Researcher: The target is a NIPSNAP family protein from the Rhizobium/Agrobacterium group: MITCYLKYTIDPHKLAEFEDYARLWIPIVNRMGGTHHGYFLPSEGANNIALALFSFPSLAAYEDYRARMAVDPECIAAYELDKCNRSIISFERSFMRPMFG

The starting binder is an antibody Fv, numbered sequentially along each chain: VH: QVQLQESGPGLVKPSETLSLTCSISGVFSSRALYSWIRQSPGKGLEWIGYIFGGTFTRYNPSLKSRLTISVDTSKNQFSLKITSVTAADTAVYYCASHPTRSDELSSYWGQGTPVTVSS VL: EIVLTQSPATLSVSPGGRASLSCRASQSIEYGLSWYQQKPGQAPRLVIYGVSIRITDISPRFSGSRSGTDFNLTISRMQSGDFAVYFCQQFSDPPFTFGQGTKLEIK

In silico complex, binder last:
Amino acid sequence: MITCYLKYTIDPHKLAEFEDYARLWIPIVNRMGGTHHGYFLPSEGANNIALALFSFPSLAAYEDYRARMAVDPECIAAYELDKCNRSIISFERSFMRPMFG
Amino acid sequence: QVQLQESGPGLVKPSETLSLTCSISGVFSSRALYSWIRQSPGKGLEWIGYIFGGTFTRYNPSLKSRLTISVDTSKNQFSLKITSVTAADTAVYYCASHPTRSDELSSYWGQGTPVTVSS
Amino acid sequence: EIVLTQSPATLSVSPGGRASLSCRASQSIEYGLSWYQQKPGQAPRLVIYGVSIRITDISPRFSGSRSGTDFNLTISRMQSGDFAVYFCQQFSDPPFTFGQGTKLEIK
Repeated sequence: MITCYLKYTIDPHKLAEFEDYARLWIPIVNRMGGTHHGYFLPSEGANNIALALFSFPSLAAYEDYRARMAVDPECIAAYELDKCNRSIISFERSFMRPMFG
Repeated sequence: QVQLQESGPGLVKPSETLSLTCSISGVFSSRALYSWIRQSPGKGLEWIGYIFGGTFTRYNPSLKSRLTISVDTSKNQFSLKITSVTAADTAVYYCASHPTRSDELSSYWGQGTPVTVSS
Repeated sequence: EIVLTQSPATLSVSPGGRASLSCRASQSIEYGLSWYQQKPGQAPRLVIYGVSIRITDISPRFSGSRSGTDFNLTISRMQSGDFAVYFCQQFSDPPFTFGQGTKLEIK
């Protein structure tokens, strides 16, 4: 099992727009063979950092997910939303071995 | 499985508003991607627009100023309104959903509802 | 807006034969091309999306391919249920335009 860790640098004036975008991805990841562990939004501390975590059985499963994303109508629509809102400034992606207990 | 059914008046007078509803039975998600498409002998199949995530809409630029697409989550429905209709809006109107399962690739369309714009 | 040009307008094929339908995009759409089948009095039915990905329950006799901006739908061993009008649609950039269709009829 591998966990994708995403750290977003977001526009602090567009937190609501980022939340709209983020909500779309939870069901998408879950139907594409992943398990979404949620988004973690600014609360105390930095006002412009958000995190997302989701897991796949393997890096091969994640690669298959990426290929499916490229042609999936909901993924395309989610990217259109982000293009319109421009809430994400940048992101960093890392793959980690999970330990949940 | 998902089933979609269009409903609304089959006859609309010029300059009035065309208003259609798509009822969704089976598994409904107000956040899924739902589209309207129409078909006429003159223009063939024409993408009208979609609603995604319950609130995000994209419209065909040729119709954008006259369109509204919305979702009513309490009734498992989404709707289309086109204002100031003309004879060019005469068509069969379809509502559609997009693939929603990774282990079963399905796209669902309603049966279509004919709409005539005439005096 | 991206224009999809289908050819031929009509294609006559004997039962058991092989059909090849063409769709050309006016600009790059990568893998953003779908194929629909429509029979008289029915809604269009999605057959293939992402150039070559068959929808559930679509026979392997249907296959899609791409060369640059040229796309093809191939149907082998034509059966009576395959004679219909076929449309391509792009979903790369809005508006998500359709081709004008190819009528596949019995020879």

Where do they meet?

Modeller: Mainly along a target helix, from Pro73 to Cys84, with Leu24 and Val71 alongside. The surface is largely nonpolar but carries two acids, Glu74 and Glu80. All structures and binding changes here are computed predictions, not measurements.

Researcher: The first step puts glutamine in place of VH Leu33 and isoleucine in place of VH Phe56. The leucine touches target Pro73 and Glu74, the phenylalanine Glu80, Leu81 and Cys84. What is the consequence for binding?

Modeller: Greatly reduced predicted binding, with no reliable pose. Both edits probably cost nonpolar contact, though their effects can't be separated.

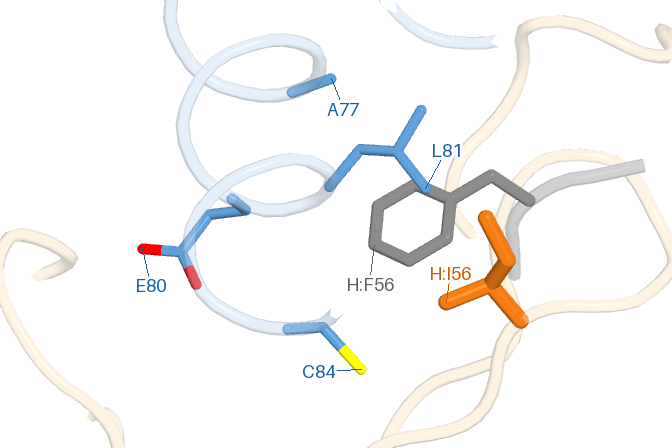
Isoleucine (orange) in place of VH Phe56 (gray), with target Glu80, Leu81 and Cys84 (blue). These views use one predicted model apiece and draw its polar contacts as dashes; the text follows the consensus of the predictions, so the two can differ.

Researcher: Take tyrosine in place of VH Leu33, valine in place of VH Phe56, and methionine in place of VL Phe91, which rests on target Ile76. Good idea or bad?

Modeller: Bad; predicted binding drops steeply. The binder finds no convincing placement, perhaps because three nonpolar contacts change shape together.

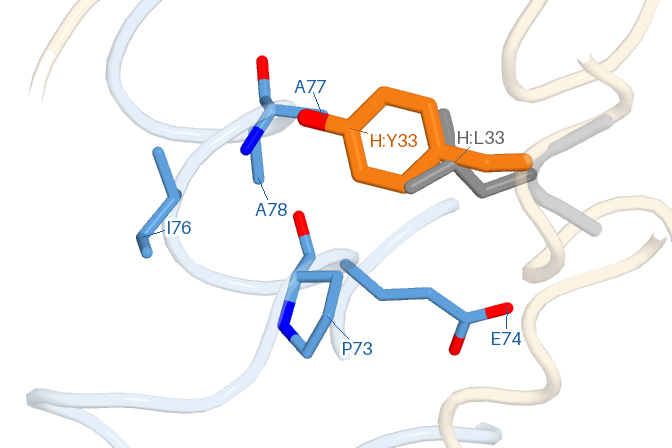
Tyrosine in place of VH Leu33, overlaid on the earlier pose, with target Pro73 and Glu74.

Researcher: VH Ser102 grazes target Arg31, Met32 and Arg68, and VL Pro94 lies against Glu80. Does glutamine in place of Ser102, with histidine in place of Pro94, weaken the interaction?

Modeller: Yes, the modelled interaction weakens greatly. Without a dependable pose, contacts can't explain why.

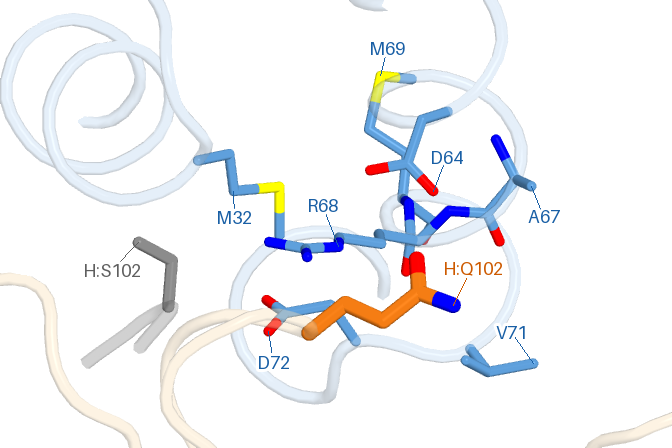
Glutamine in place of VH Ser102, overlaid on the earlier pose, with target Met32 and Arg68.

Researcher: Is glycine in place of VH Asp103, which has no steady target contact, likely to be harmful?

Modeller: No, it is predicted to help, giving the best design so far. The glycine only brushes target Arg31 and Arg68, but VL Glu30 gains a salt bridge to target Arg66, and VL Tyr31 a hydrogen bond to target Glu63. VL Asp93 also no longer sits near the like charge of target Glu80. A more flexible loop may let the Fv settle better.

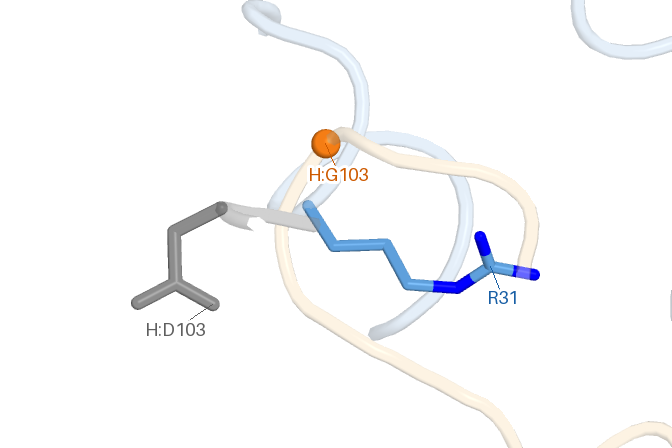
Glycine in place of VH Asp103, with the old binder overlaid on the new pose, beside target Arg31.

Researcher: Keeping that, add glycine in place of VH Leu33, isoleucine in place of VL Tyr31 and asparagine in place of VL Gly32. The leucine touches target Pro73, the tyrosine Glu63, Arg66 and Ala67, and the glycine grazes Ala70 and Val71. What happens to binding?

Modeller: It is predicted to fall sharply, leaving the pose uncertain. Lost packing, the lost tyrosine hydrogen bond or crowding could each contribute.

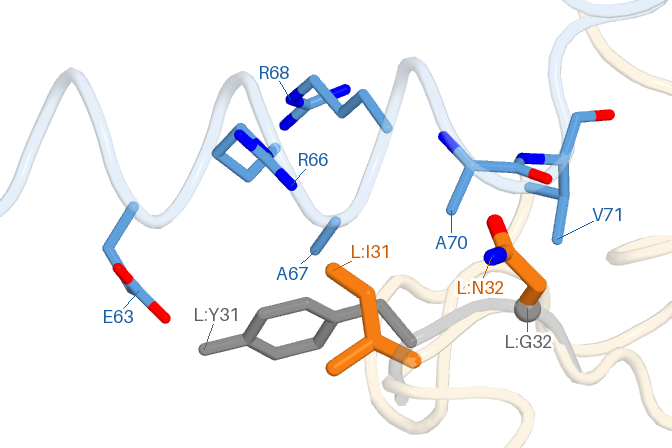
Isoleucine and asparagine in place of VL Tyr31 and Gly32, overlaid on the earlier pose, with target Glu63, Arg66 and Val71.

Researcher: VH Arg58 forms a salt bridge with target Glu80. Is tyrosine in place of Arg58 a good idea?

Modeller: No, expected affinity drops a long way, and no clear pose emerges. This lone edit suggests that the charge pair is an anchor which a neutral ring can't replace.

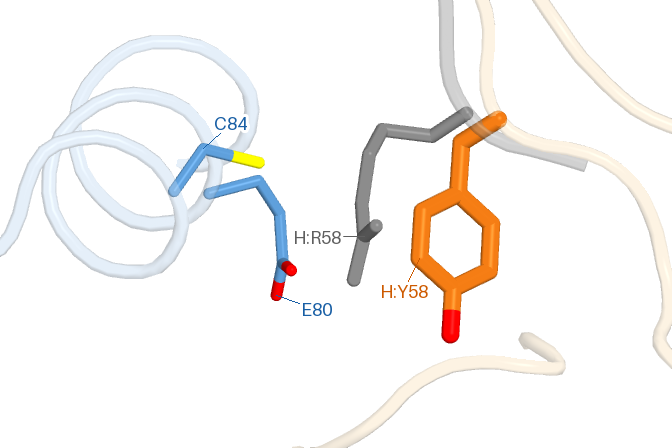
Tyrosine in place of VH Arg58, with target Glu80 and Cys84.

Researcher: VH Gly53 has no steady contact, and VL Pro94 touches target Glu80. Does leucine in place of Gly53, with histidine in place of Pro94, weaken the interaction?

Modeller: No, the modelled interaction tightens, and both edits carry forward. The leucine meets target Leu24, the histidine stays against Glu80, and VH Leu33 gains target Ala77, although the VL links to target Arg66 and Glu63 go. Added nonpolar burial is a plausible reason. The histidine also appeared in a failed pair, so its own contribution is unclear.

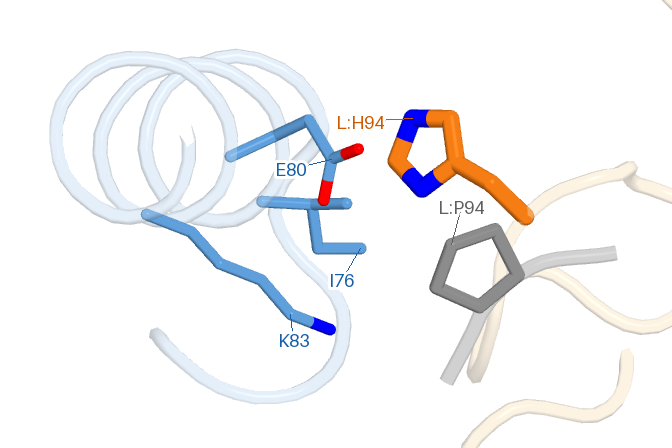
Histidine in place of VL Pro94, with target Ile76, Glu80 and Lys83.

Researcher: Next come methionine in place of VH Arg58, the partner of target Glu80, and lysine in place of VH Glu104, which has no steady contact. Likely harmful?

Modeller: Yes, predicted binding is weaker. Methionine still touches Glu80 but can't form the salt bridge, which probably explains the loss. The lysine finds no lasting partner.

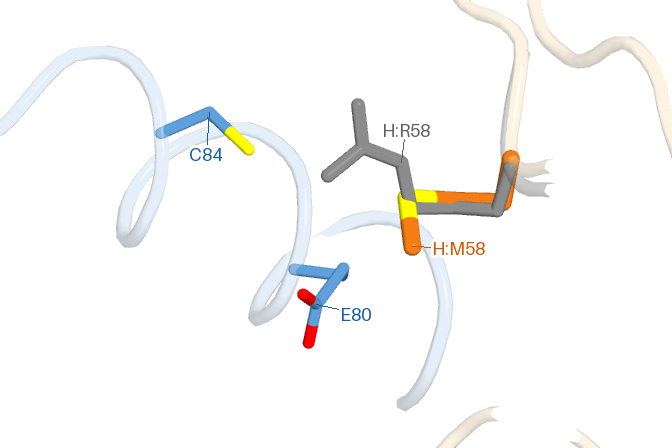
Methionine in place of VH Arg58, with target Glu80 and Cys84.

Researcher: VH Ser29 has no steady contact, and VL Tyr31 now only skims target Val71. What follows from asparagine in place of each?

Modeller: Much weaker predicted binding, and no trustworthy pose. Such sparse contacts don't explain the loss.

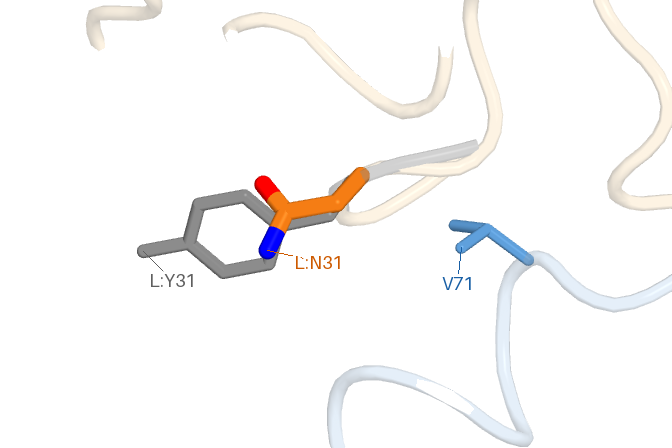
Asparagine in place of VL Tyr31, overlaid on the earlier pose, with target Val71.

Researcher: Consider serine in place of VH Thr100, isoleucine in place of VH Leu105 and isoleucine in place of VL Phe91. The old residues touch target Arg31, Pro73 and, faintly, Ile76, respectively. Good idea or bad?

Modeller: Good; predicted affinity rises, and this becomes the best design so far. VH Ser100 meets target Glu74, VH Ile105 keeps Pro73, and VL Ile91 fits against both Val71 and Ile76. VH Arg101 adds a backbone hydrogen bond to target Arg31. The shapes seem to match better, but no single edit can take the credit.

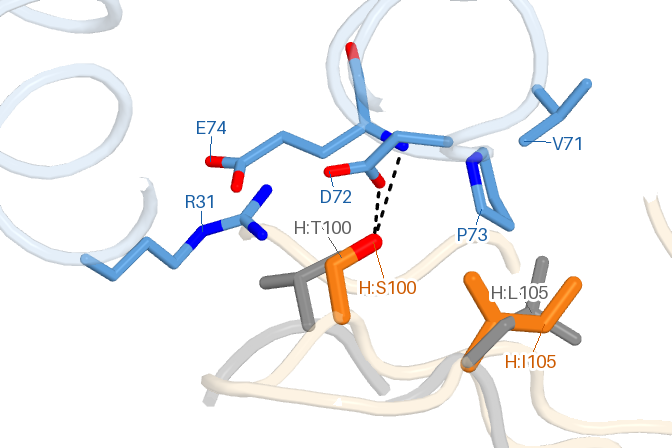
Serine and isoleucine in place of VH Thr100 and Leu105, with target Arg31, Pro73 and Glu74.

Researcher: VH Phe52 sits on target Leu24, Glu74 and Ala77, and VL Gly32 grazes Val71. Does tyrosine in place of Phe52, with leucine in place of Gly32, weaken the interaction?

Modeller: Yes, severely in the prediction, with no settled pose. There may be too little room for the hydroxyl, the leucine or both.

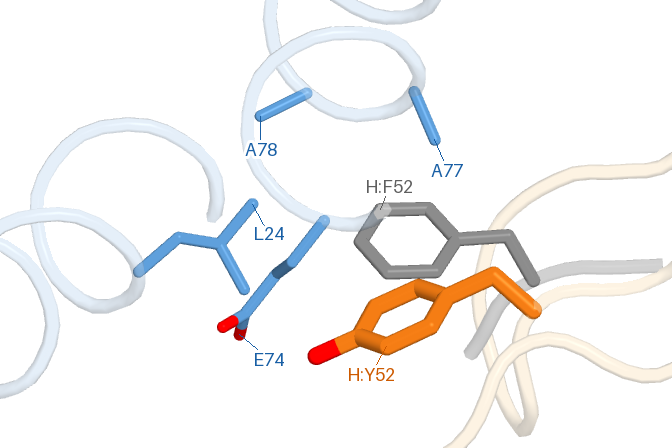
Tyrosine in place of VH Phe52, overlaid on the earlier pose, with target Leu24, Glu74 and Ala77.

Researcher: VH Arg58 pairs with target Glu80 and touches Cys84, while VH Ser100 touches Glu74. Is tyrosine in place of Arg58, with glutamate in place of Ser100, likely to hurt?

Modeller: Yes, it is predicted to be very harmful. Tyrosine lies against Glu80 without a salt bridge, and the new glutamate has no steady contact, possibly because Glu74 repels it.

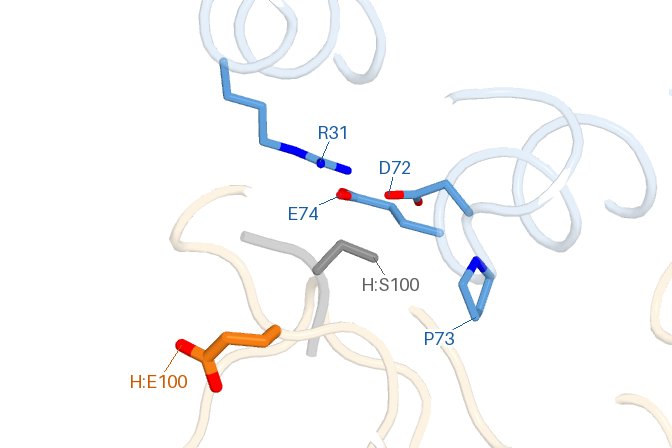
Glutamate in place of VH Ser100, with target Arg31, Asp72 and Glu74.

Researcher: VH Tyr50 rests on target Ala77. Sum up the effect of alanine in place of Tyr50.

Modeller: Greatly reduced computed binding. Alanine loses the contact and the pose shifts, taking VH Arg31 off target Leu24 and VH Leu33 off Ala77. The ring probably helps position its neighbours.

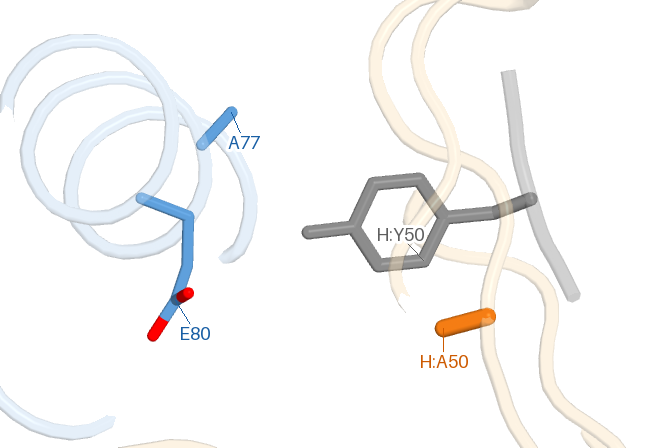
Alanine in place of VH Tyr50, with target Ala77 and Glu80.

Researcher: Now alanine in place of VH Leu53, aspartate in place of VH Ser102 and proline in place of VL His94. The leucine touches target Leu24, the serine grazes Arg31 and Arg68, and the histidine meets Glu80. A good idea?

Modeller: A bad one; modelled binding drops sharply. Alanine scarcely reaches Leu24, aspartate brushes target Arg31, and proline keeps Glu80. Despite some new CDR-H3 contacts, VH Arg31 loses a salt bridge to target Glu74. That and the thinner packing may outweigh the gains.

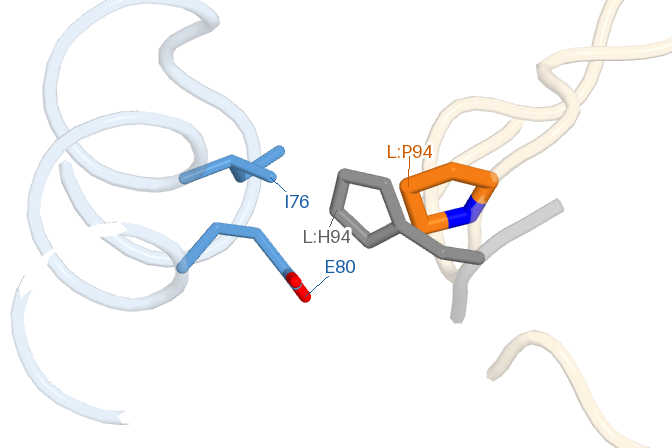
Proline in place of VL His94, with target Ile76 and Glu80.

Researcher: In VH, take lysine in place of Tyr50, isoleucine in place of Phe56 and tyrosine in place of Ser100. The old residues cover target Ala77, the patch around Leu81, and Glu74, respectively. Does the interaction weaken?

Modeller: Yes, it is expected to weaken greatly, and the placement is unreliable. Removing two packing rings is a plausible cause, as is the added bulk at VH position 100.

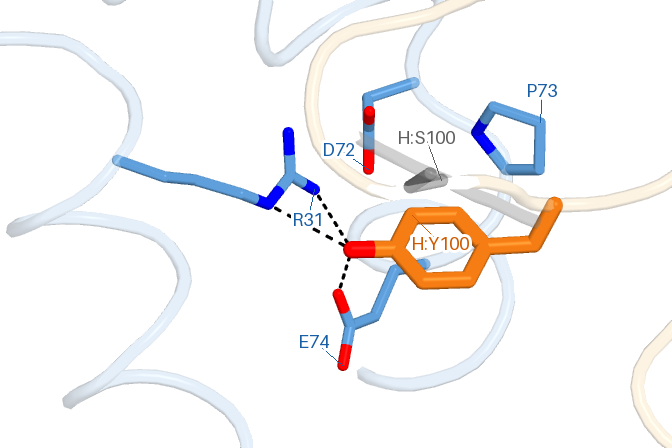
Tyrosine in place of VH Ser100, with target Arg31, Pro73 and Glu74.

Researcher: VH Phe52 still covers target Leu24, Glu74 and Ala77, and VH Arg58 pairs with Glu80. Is glycine in place of Phe52, with histidine in place of Arg58, likely harmful?

Modeller: Yes, the predicted harm is large, with no firm pose. Glycine presumably leaves a cavity, and histidine is shorter than arginine and mostly neutral.

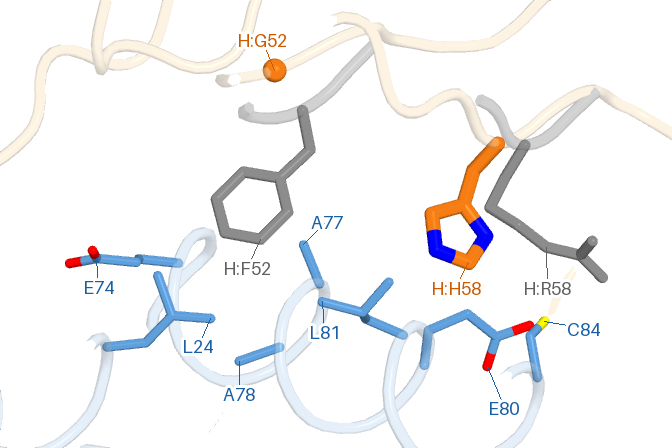
Glycine and histidine in place of VH Phe52 and Arg58, overlaid on the earlier pose, with target Leu24, Ala77 and Glu80.

Researcher: At those same contacts, put serine in place of VH Phe52 and alanine in place of VH Arg58, adding lysine in place of VL Gly32, which skims target Val71. What is the consequence?

Modeller: Far weaker predicted binding, without a credible pose. Losing both ring and salt bridge could account for it, though the lysine may contribute.

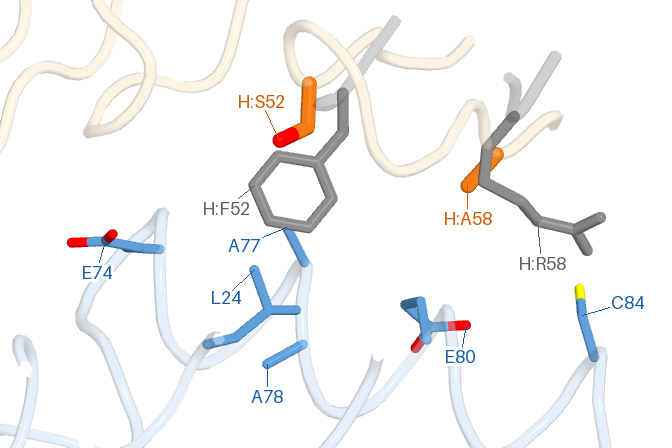
Serine and alanine in place of VH Phe52 and Arg58, with target Leu24, Ala77 and Glu80.

Researcher: Which design is best overall?

Modeller: The one with Leu53, Ser100, Gly103 and Ile105 in VH, and Ile91 and His94 in VL. It is predicted to bind far better than the start, with a confidently modelled interface: VH: QVQLQESGPGLVKPSETLSLTCSISGVFSSRALYSWIRQSPGKGLEWIGYIFLGTFTRYNPSLKSRLTISVDTSKNQFSLKITSVTAADTAVYYCASHPSRSGEISSYWGQGTPVTVSS VL: EIVLTQSPATLSVSPGGRASLSCRASQSIEYGLSWYQQKPGQAPRLVIYGVSIRITDISPRFSGSRSGTDFNLTISRMQSGDFAVYFCQQISDHPFTFGQGTKLEIK

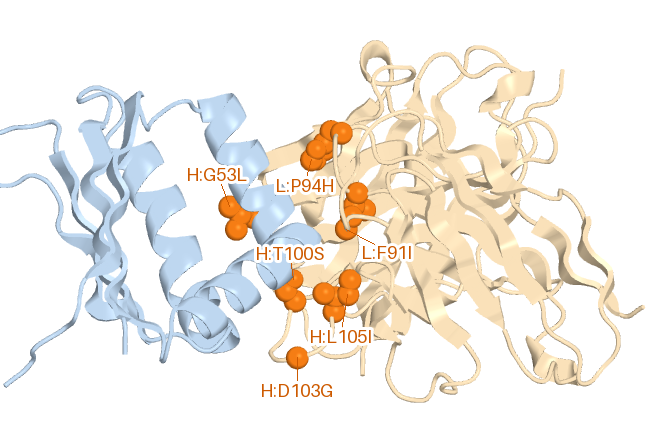
The final complex, with the target pale blue, the binder pale orange and side chains that differ from the start as orange spheres.

Researcher: So what does this target want from a binder?

Modeller: The predictions favor close nonpolar packing along its helix. Aromatic VH Tyr50 and Phe52 cover target Ala77, and VH Phe56 covers Leu81 and Cys84. Aliphatic side chains surround them: VH Leu33 and Ile105 on target Pro73, VH Leu53 on target Leu24, and VL Ile91 on target Val71 and Ile76.

They also favor an arginine at each acid, VH Arg58 for target Glu80 and VH Arg31 for target Glu74, and small residues at VH positions 100 and 103. Single edits support VH Tyr50, Arg58 and Gly103; the rest is inferred from contacts and combined edits.

Avoid neutralising VH Arg58 or stripping the aromatic rings, and be wary of bulk at VL Gly32 or an acid facing target Glu74.